Designing a nanobody against WhiB

The target is the transcriptional regulator WhiB from Propionibacteriales: MSNLPCRDEPDLFFAESPRLLEQAQGLCAACPVRDLCLAGALERREPHGVWGGKILVGGQVVEHKRGRGRPRKTDVA

The starting nanobody, numbered sequentially along its chain: DVQLQESGGGLVQAGGSLRLSCAASGSTLRDYAVGWWRQAPGKEREFVARINTKGTIKLADSVKGRFTISIDSAENTLALQMNRLKPEDTAVYYCFAHDLAAYWGQGTQVTVSS

Predicted structure:
């Protein structure tokens, strides 16, 4: 088990604020287990947080600026 | 893996105090980053307080000076002492632990009346 930034600053990695999540994503950029972390988070369907540099909501990766004003129609799943 | 169960929520008048507890089983809490988040109806989750794996405490600005977070290693529980409660503290409070995965409690309701 490595000493990872997400263990030091869980408040950042599990925040709701886009600005804080962007900071957390930056910290994941240098993580040596980045891809493994994301794969595990998807398998577990993590409901919140930044995992492997990606934001997860309800077990799925979401884009920070996705939808640029587009109405929700079939955005789920 | 760790299982988390919150207790200590309830109804309290503004200015009052409550102490939340989070009992952990399956693993030792000191090995995790631990904390409390809360969610009021119609709002997003809000960070309240955490203790990281190095033992460093951080509190949200909105609760500094009023809330205290601690771990009881002998009982393997995480506590949140809430003093000088305000109506805006009304929310469901969730216990949280993180190592390679995230573990969330079921939540305990805190209601602060005027």
């Amino acid at each position: 088990m490595s000493n990872l930034p997400c263990r030091d600053e869980p408040d950042l990695f599990f925040a709701e604020s886009p600005r804080l999540l962007e900071q957390a994503q930056g910290l994941c950029a240098a993580c040596p287990v980045r891809d493994l972390c994301l794969a595990g988070a998807l398998e577990r369907r993590e409901p919140h947080g930044v995992w492997g540099g990606k934001i997860l909501v309800g077990g799925q990766v979401v884009e920070h600026k996705r939808g640029r004003g587009r109405p929700r129609k079939t955005d789920v799943a | 893996d760790v299982q988390l169960q919150e207790s200590g929520g309830g109804l309290v008048q503004a200015g009052g105090s409550l102490r939340l507890s989070c009992a952990a089983s399956g693993s030792t809490l000191r090995d995790y980053a631990v904390g409390w988040w809360r969610q009021a109806p119609g709002k997003e989750r809000e960070f309240v307080a955490r203790i990281n794996t190095k033992g460093t405490i951080k509190l949200a600005d909105s609760v500094k000076g009023r809330f205290t977070i601690s771990i009881d290693s002998a009982e393997n529980t995480l506590a949140l002492q809430m003093n000088r409660l305000k109506p805006e503290d009304t929310a469901v409070y969730y216990c949280f632990a993180h190592d390679l995965a995230a573990y969330w409690g079921q939540g305990t309701q805190v209601t602060v009346s005027s």

Every structure and binding effect here is inferred by computation, not observed in an experiment.

Round 1. Is swapping the binder's Thr53 to Pro and Ala101 to Met deleterious to binding? Prediction: yes, severely. Thr53 in CDR2 rests against the target's Arg7, and Ala101 in CDR3 against its Arg44. With both changed, the model finds no reliable binding mode. Proline's rigidity or methionine's bulk could be responsible, but the pair cannot be separated.

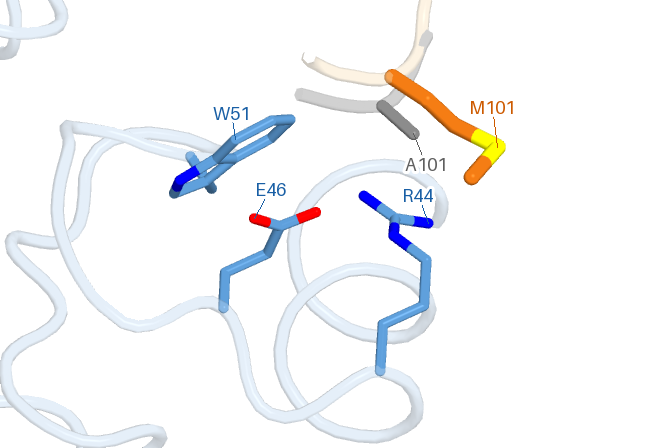
Ala101 to Met near the target's Arg44, Glu46 and Trp51, with the old side chain gray, the new one orange and target residues blue. Each close-up shows one of several predicted models, with close polar atoms joined by dashes; some don't hold up in repeat predictions, and the text doesn't count them.

Round 2. How would Leu100 to Ala change the binder's engagement with the target? Prediction: it weakens engagement sharply. This CDR3 leucine touches the target's Met1, and its backbone hydrogen-bonds to the target's Arg44. Alanine could in principle keep that bond, yet the variant has no convincing placement, so the side chain seems to matter too.

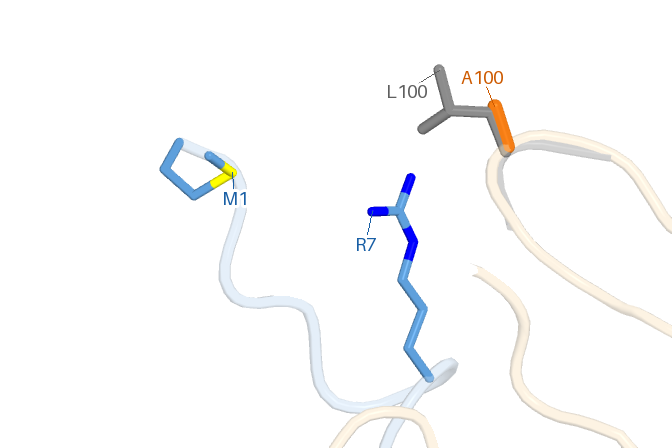
Leu100 to Ala, with the target's Met1 and Arg7.

Round 3. What does the binder's Phe96 to Val do to the strength of the complex? Prediction: weakens it greatly. The CDR3 phenylalanine covers the target's Pro10 and Phe14, a hydrophobic patch on helical backbone. Valine is probably too short to reach across it, and no dependable complex emerges.

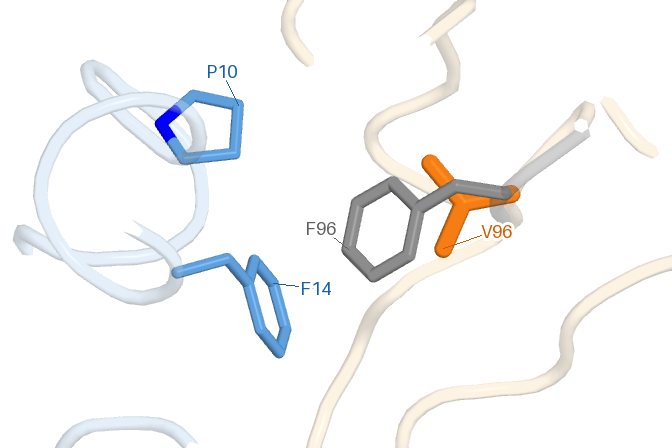
Phe96 to Val, with the target's Pro10 and Phe14.

Round 4. Is the binder's Ala101 to Arg deleterious to binding? Prediction: yes, deleterious. Arginine still lies against the target's Arg44, but now two positive charges sit close together, and repulsion is a likely cost. The binder's Ala102 also loses its backbone hydrogen bond to the target's Glu46.

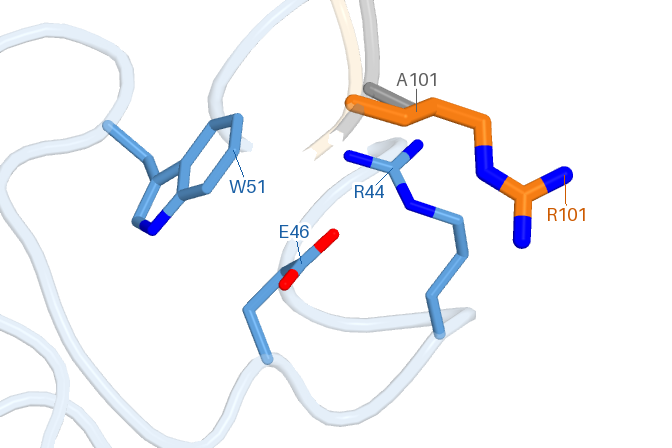
Ala101 to Arg, with the target's Arg44, Glu46 and Trp51.

Round 5. How would the binder's Ala101 to Pro change engagement? Prediction: it weakens engagement drastically. Alanine's contact with the target's Arg44 gives way to an uncertain docking. Proline adds no charge, but it may distort a stretch of CDR3 whose backbone bonds to the target on both sides of this position.

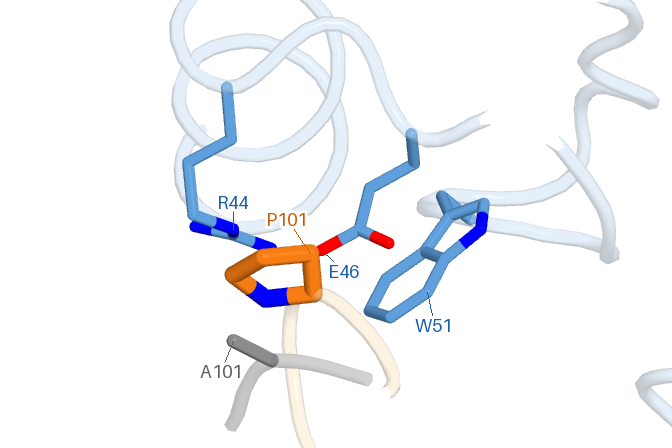
Ala101 to Pro, overlaid on the earlier design's pose, with the target's Arg44, Glu46 and Trp51.

Round 6. What does the binder's Ala33 to Leu do to the strength of the complex? Prediction: weakens it greatly. The CDR1 alanine fits against the target's Arg7 and Pro10, whereas the leucine variant cannot be placed with confidence. There may be room for little more than a methyl group.

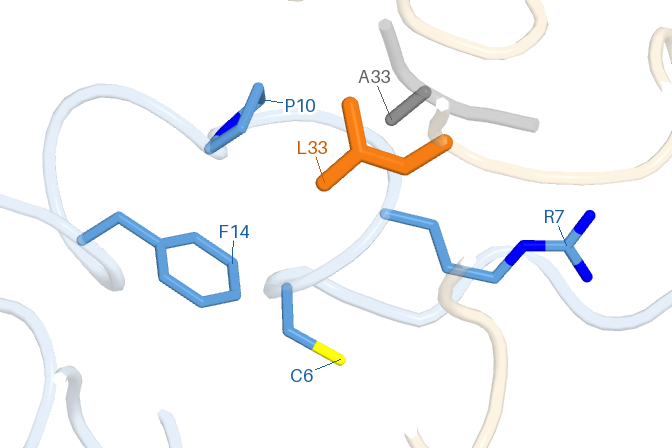
Ala33 to Leu, with the target's Cys6, Arg7, Pro10 and Phe14.

Round 7. Is the binder's Phe96 to Leu deleterious to binding? Prediction: yes, though less so than valine. Leucine keeps the contact with the target's Phe14 but loses its Pro10, and the binder's framework Trp104 now touches that Phe14 as well. A broad ring appears to span the patch best. The starting nanobody remains the best design so far.

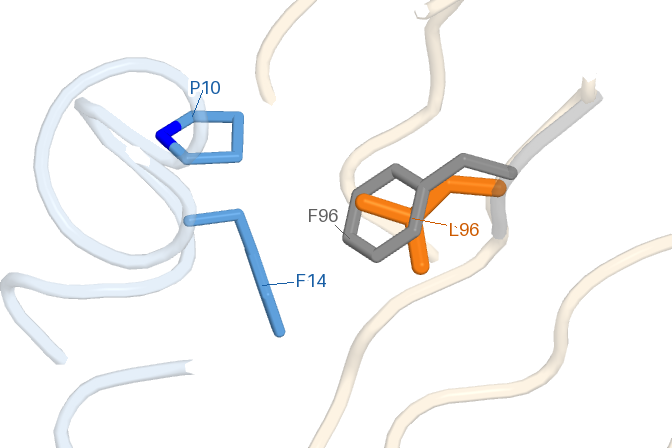
Phe96 to Leu, with the target's Pro10 and Phe14.

Round 8. How would the binder's Asp99 to Trp change engagement? Prediction: it strengthens engagement. The CDR3 aspartate only grazes the target's Arg7, while tryptophan lies against it and adds a backbone hydrogen bond. The binder's Thr53 gains a backbone-to-backbone bond with the same arginine, and its His98 also makes contact there. A large aromatic face plausibly suits arginine's long chain and flat, charged tip. The swap is kept.

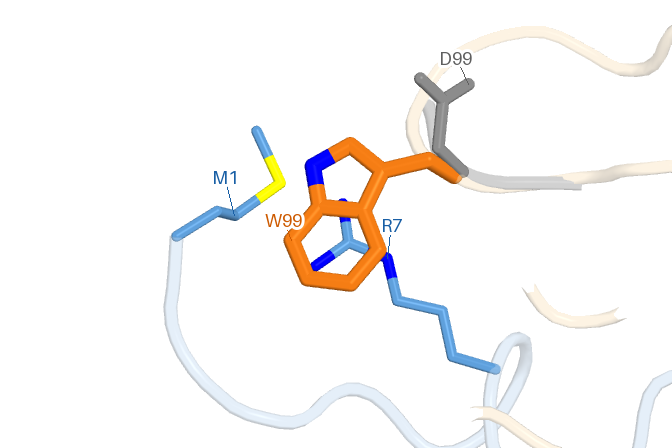
Asp99 to Trp, with the target's Met1 and Arg7.

Round 9. What does the binder's Ala102 to Ser do to the strength of the complex? Prediction: weakens it greatly. This CDR3 alanine nestles against the target's Phe14 and Trp51, with a backbone hydrogen bond to its Glu46. Serine leaves no trustworthy pose, perhaps because a hydroxyl fits poorly in a snug, nonpolar spot.

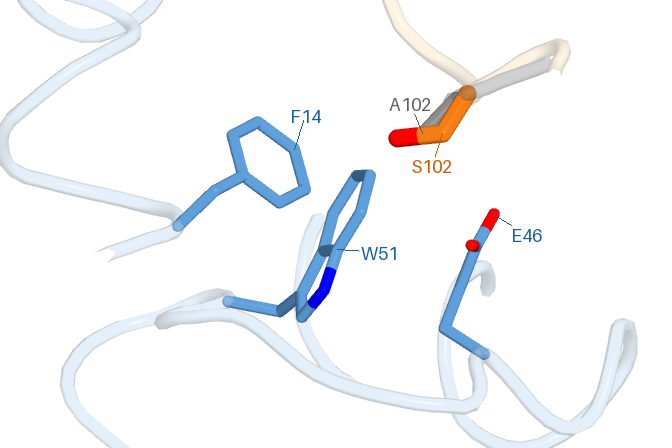
Ala102 to Ser, with the target's Phe14, Glu46 and Trp51.

Round 10. With Trp99 in place, is the binder's Leu100 to Ala deleterious to binding? Prediction: yes, severely. Here leucine merely brushes the target's Arg7, Arg44 and Trp51, yet alanine again yields no reliable complex. Such faint contacts do not explain so large a drop.

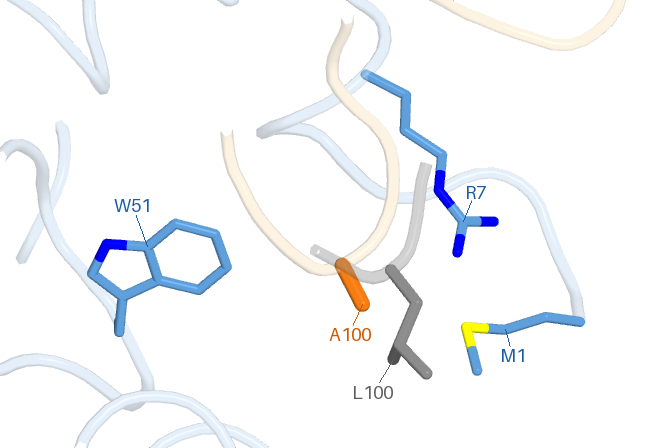
Leu100 to Ala, overlaid on the earlier design's pose, with the target's Met1, Arg7 and Trp51.

Round 11. How would the binder's Arg50 to Thr and Ala102 to Tyr change engagement? Prediction: they weaken it sharply, leaving no credible binding mode. Arg50 in CDR2 forms a salt bridge with the target's Asp11, touches its Pro10 and hydrogen-bonds to the backbone of its Asp8. Threonine lacks that charge and reach, while tyrosine may crowd the target's Phe14 and Trp51. Either could be to blame.

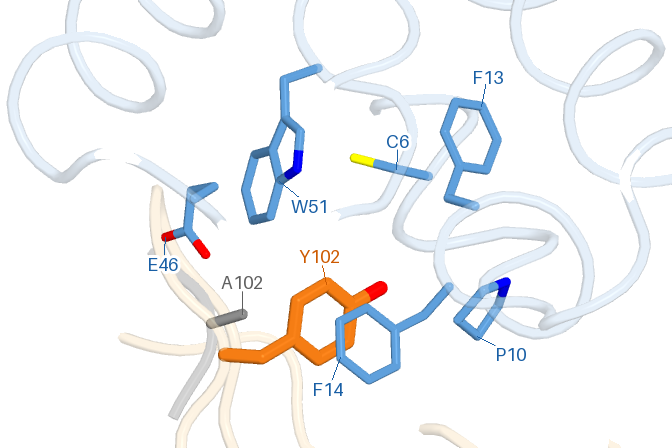
Ala102 to Tyr, with the target's Cys6, Pro10, Phe13, Phe14, Glu46 and Trp51.

Round 12. What do the binder's Thr53 to Asp and His98 to Phe do to the strength of the complex? Prediction: strengthen it. Phe98 in CDR3 keeps histidine's contacts with the target's Cys6, Arg7, Phe14 and Trp51, and a less polar ring may suit those largely hydrophobic surroundings. Asp53 keeps threonine's backbone bond and packing with the target's Arg7, though it nears the like-charged Asp8. The binder's Lys54 gains a hydrogen bond to the target's Asn3. Neither swap can be credited alone, and both carry forward.

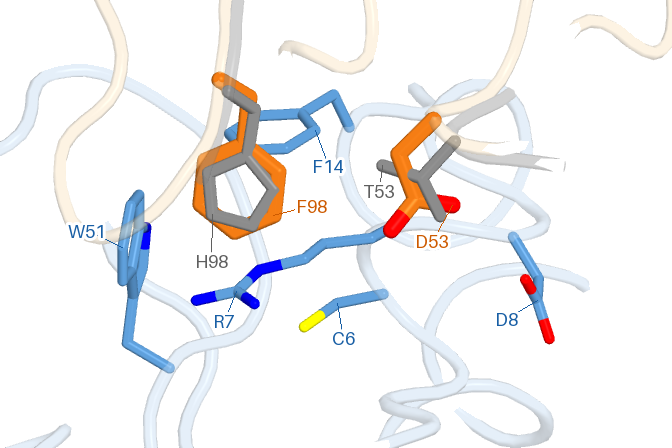
His98 to Phe and Thr53 to Asp, with the target's Cys6, Arg7, Asp8, Phe14 and Trp51.

Round 13. In this updated design, is the binder's Ala33 to Leu deleterious to binding? Prediction: yes, severely. Alanine still sits against the target's Arg7 and Pro10, and leucine again prevents a confident placement. The other swaps seem to have opened no extra room.

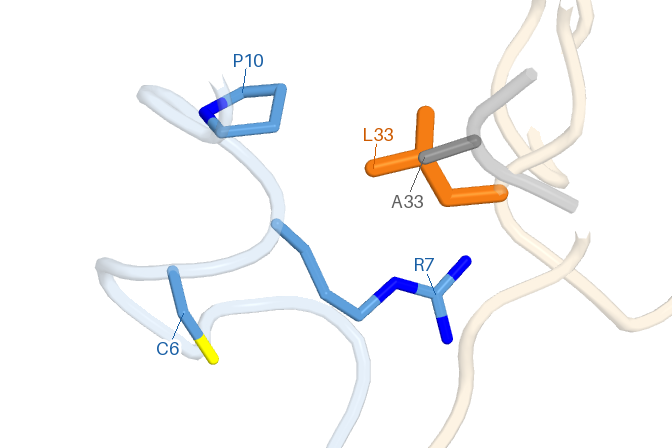
Ala33 to Leu, with the target's Cys6, Arg7 and Pro10.

Round 14. How would the binder's Ala33 to Tyr change engagement? Prediction: it weakens engagement drastically. With a ring replacing the methyl beside the target's Arg7 and Pro10, no dependable pose is found. Aliphatic and aromatic replacements fare alike, which points to size as the problem.

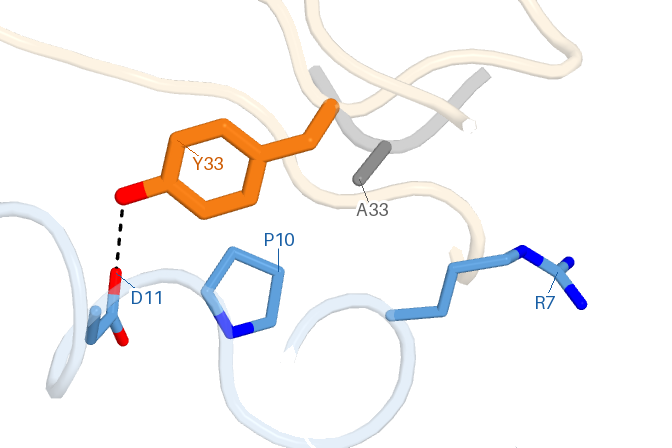
Ala33 to Tyr, with the target's Arg7, Pro10 and Asp11.

Round 15. What does the binder's Leu100 to Asp do to the strength of the complex? Prediction: strengthens it. Both residues make the same backbone hydrogen bond to the target's Arg44, so the contacts do not explain the gain. A negative charge may suit the target's nearby arginines, although no salt bridge appears. Asp100 joins the best design so far.

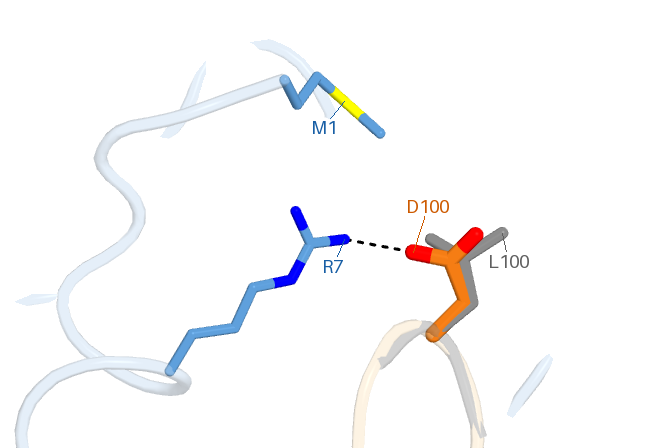
Leu100 to Asp, with the target's Met1 and Arg7.

Round 16. Is the binder's Lys58 to His deleterious to binding? Prediction: yes, severely. This CDR2 lysine forms a salt bridge with the target's Asp11. Histidine, shorter and mostly uncharged, probably cannot replace it, and the docking becomes unreliable.

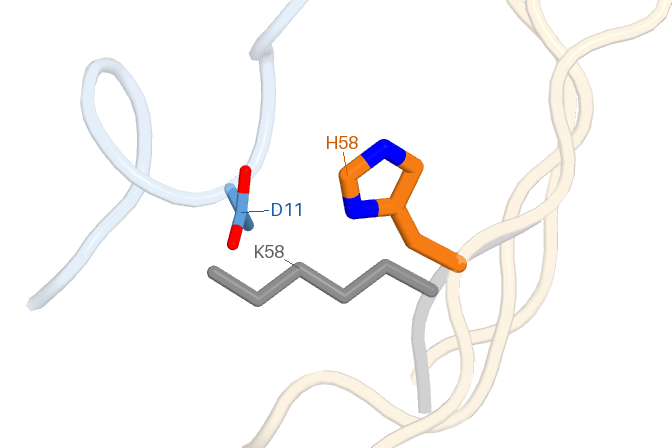
Lys58 to His, with the target's Asp11.

Round 17. How would the binder's Arg50 to His and Lys58 to Glu change engagement? Prediction: they weaken it sharply, with no convincing complex. Both original residues form salt bridges with the target's Asp11. The swaps remove those positive partners and add a negative charge that may repel it, though their separate effects are unknown.

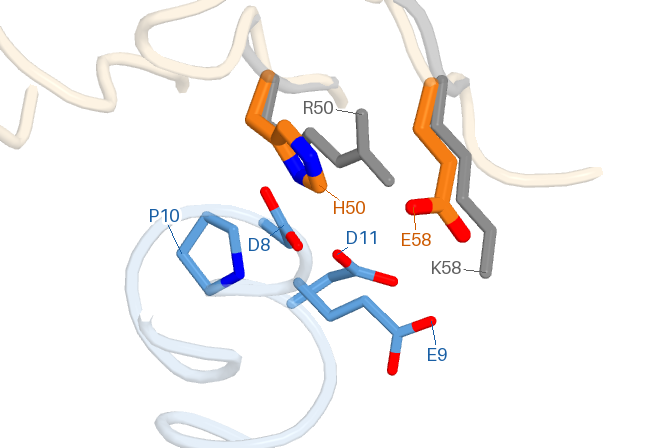
Arg50 to His and Lys58 to Glu, overlaid on the earlier design's pose, with the target's Asp8, Glu9, Pro10 and Asp11.

Round 18. What do the binder's Asp53 to Arg and Trp99 to Asp do to the strength of the complex? Prediction: weaken it greatly. Arg53 brings a like charge close to the target's Arg7 and loses the backbone bond and packing there, while Asp99 hardly reaches that arginine. The binder's Ala33 also loses the target's Arg7, its Trp37 loses Pro10, and its Arg50 loses the bond to Asp8, though its Phe98 gains Pro10. Both swaps plausibly loosen the hold on the target's Arg7.

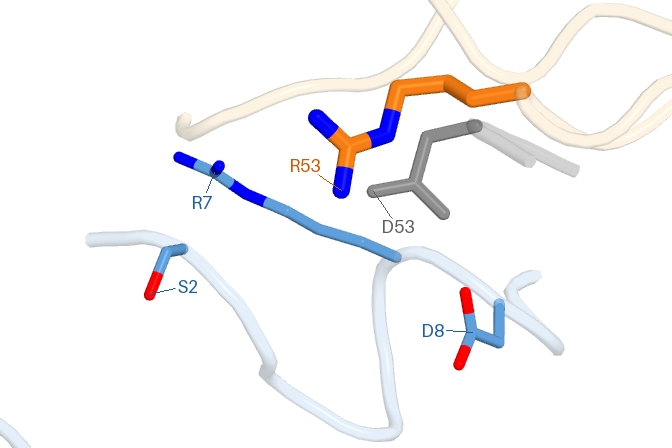
Asp53 to Arg, with the target's Ser2, Arg7 and Asp8.

The best design overall comes from round 15 and carries Thr53 to Asp, His98 to Phe, Asp99 to Trp and Leu100 to Asp. It is predicted to bind far better than the start, with a confidently modelled interface: DVQLQESGGGLVQAGGSLRLSCAASGSTLRDYAVGWWRQAPGKEREFVARINDKGTIKLADSVKGRFTISIDSAENTLALQMNRLKPEDTAVYYCFAFWDAAYWGQGTQVTVSS

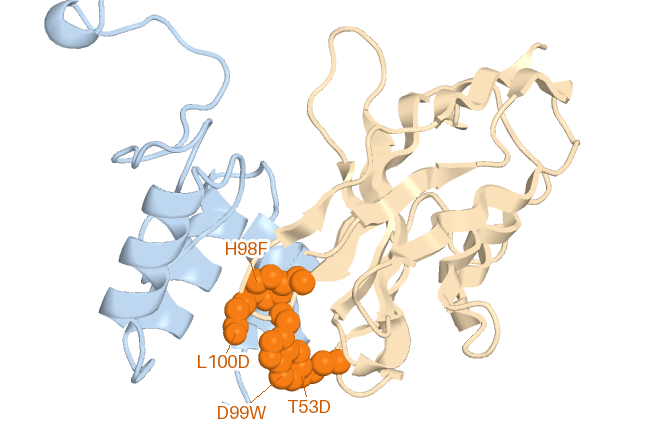
The whole final complex, with the target pale blue, the binder pale orange and side chains that differ from the start as orange spheres.

So what does WhiB want from a binder? The predictions favor aromatic rings in CDR3: Phe96 over the target's Pro10 and Phe14, Trp99 against its Arg7, and Phe98 beside its Trp51, this last tested only together with Asp53. They favor positive partners for the target's Asp11, supplied by the binder's Arg50 and Lys58, and aspartate at binder position 100. The binder's framework Trp37, Arg45, Phe47 and Trp104, along with Asn52 and Lys54 in CDR2, also make modelled contacts but go untested.

Alanine is favored at binder positions 33, 101 and 102, where space or backbone shape seems limiting. The predictions argue against enlarging those residues, shrinking Phe96, putting alanine at 100, removing the charges that meet the target's Asp11, or placing arginine next to its Arg7 or Arg44.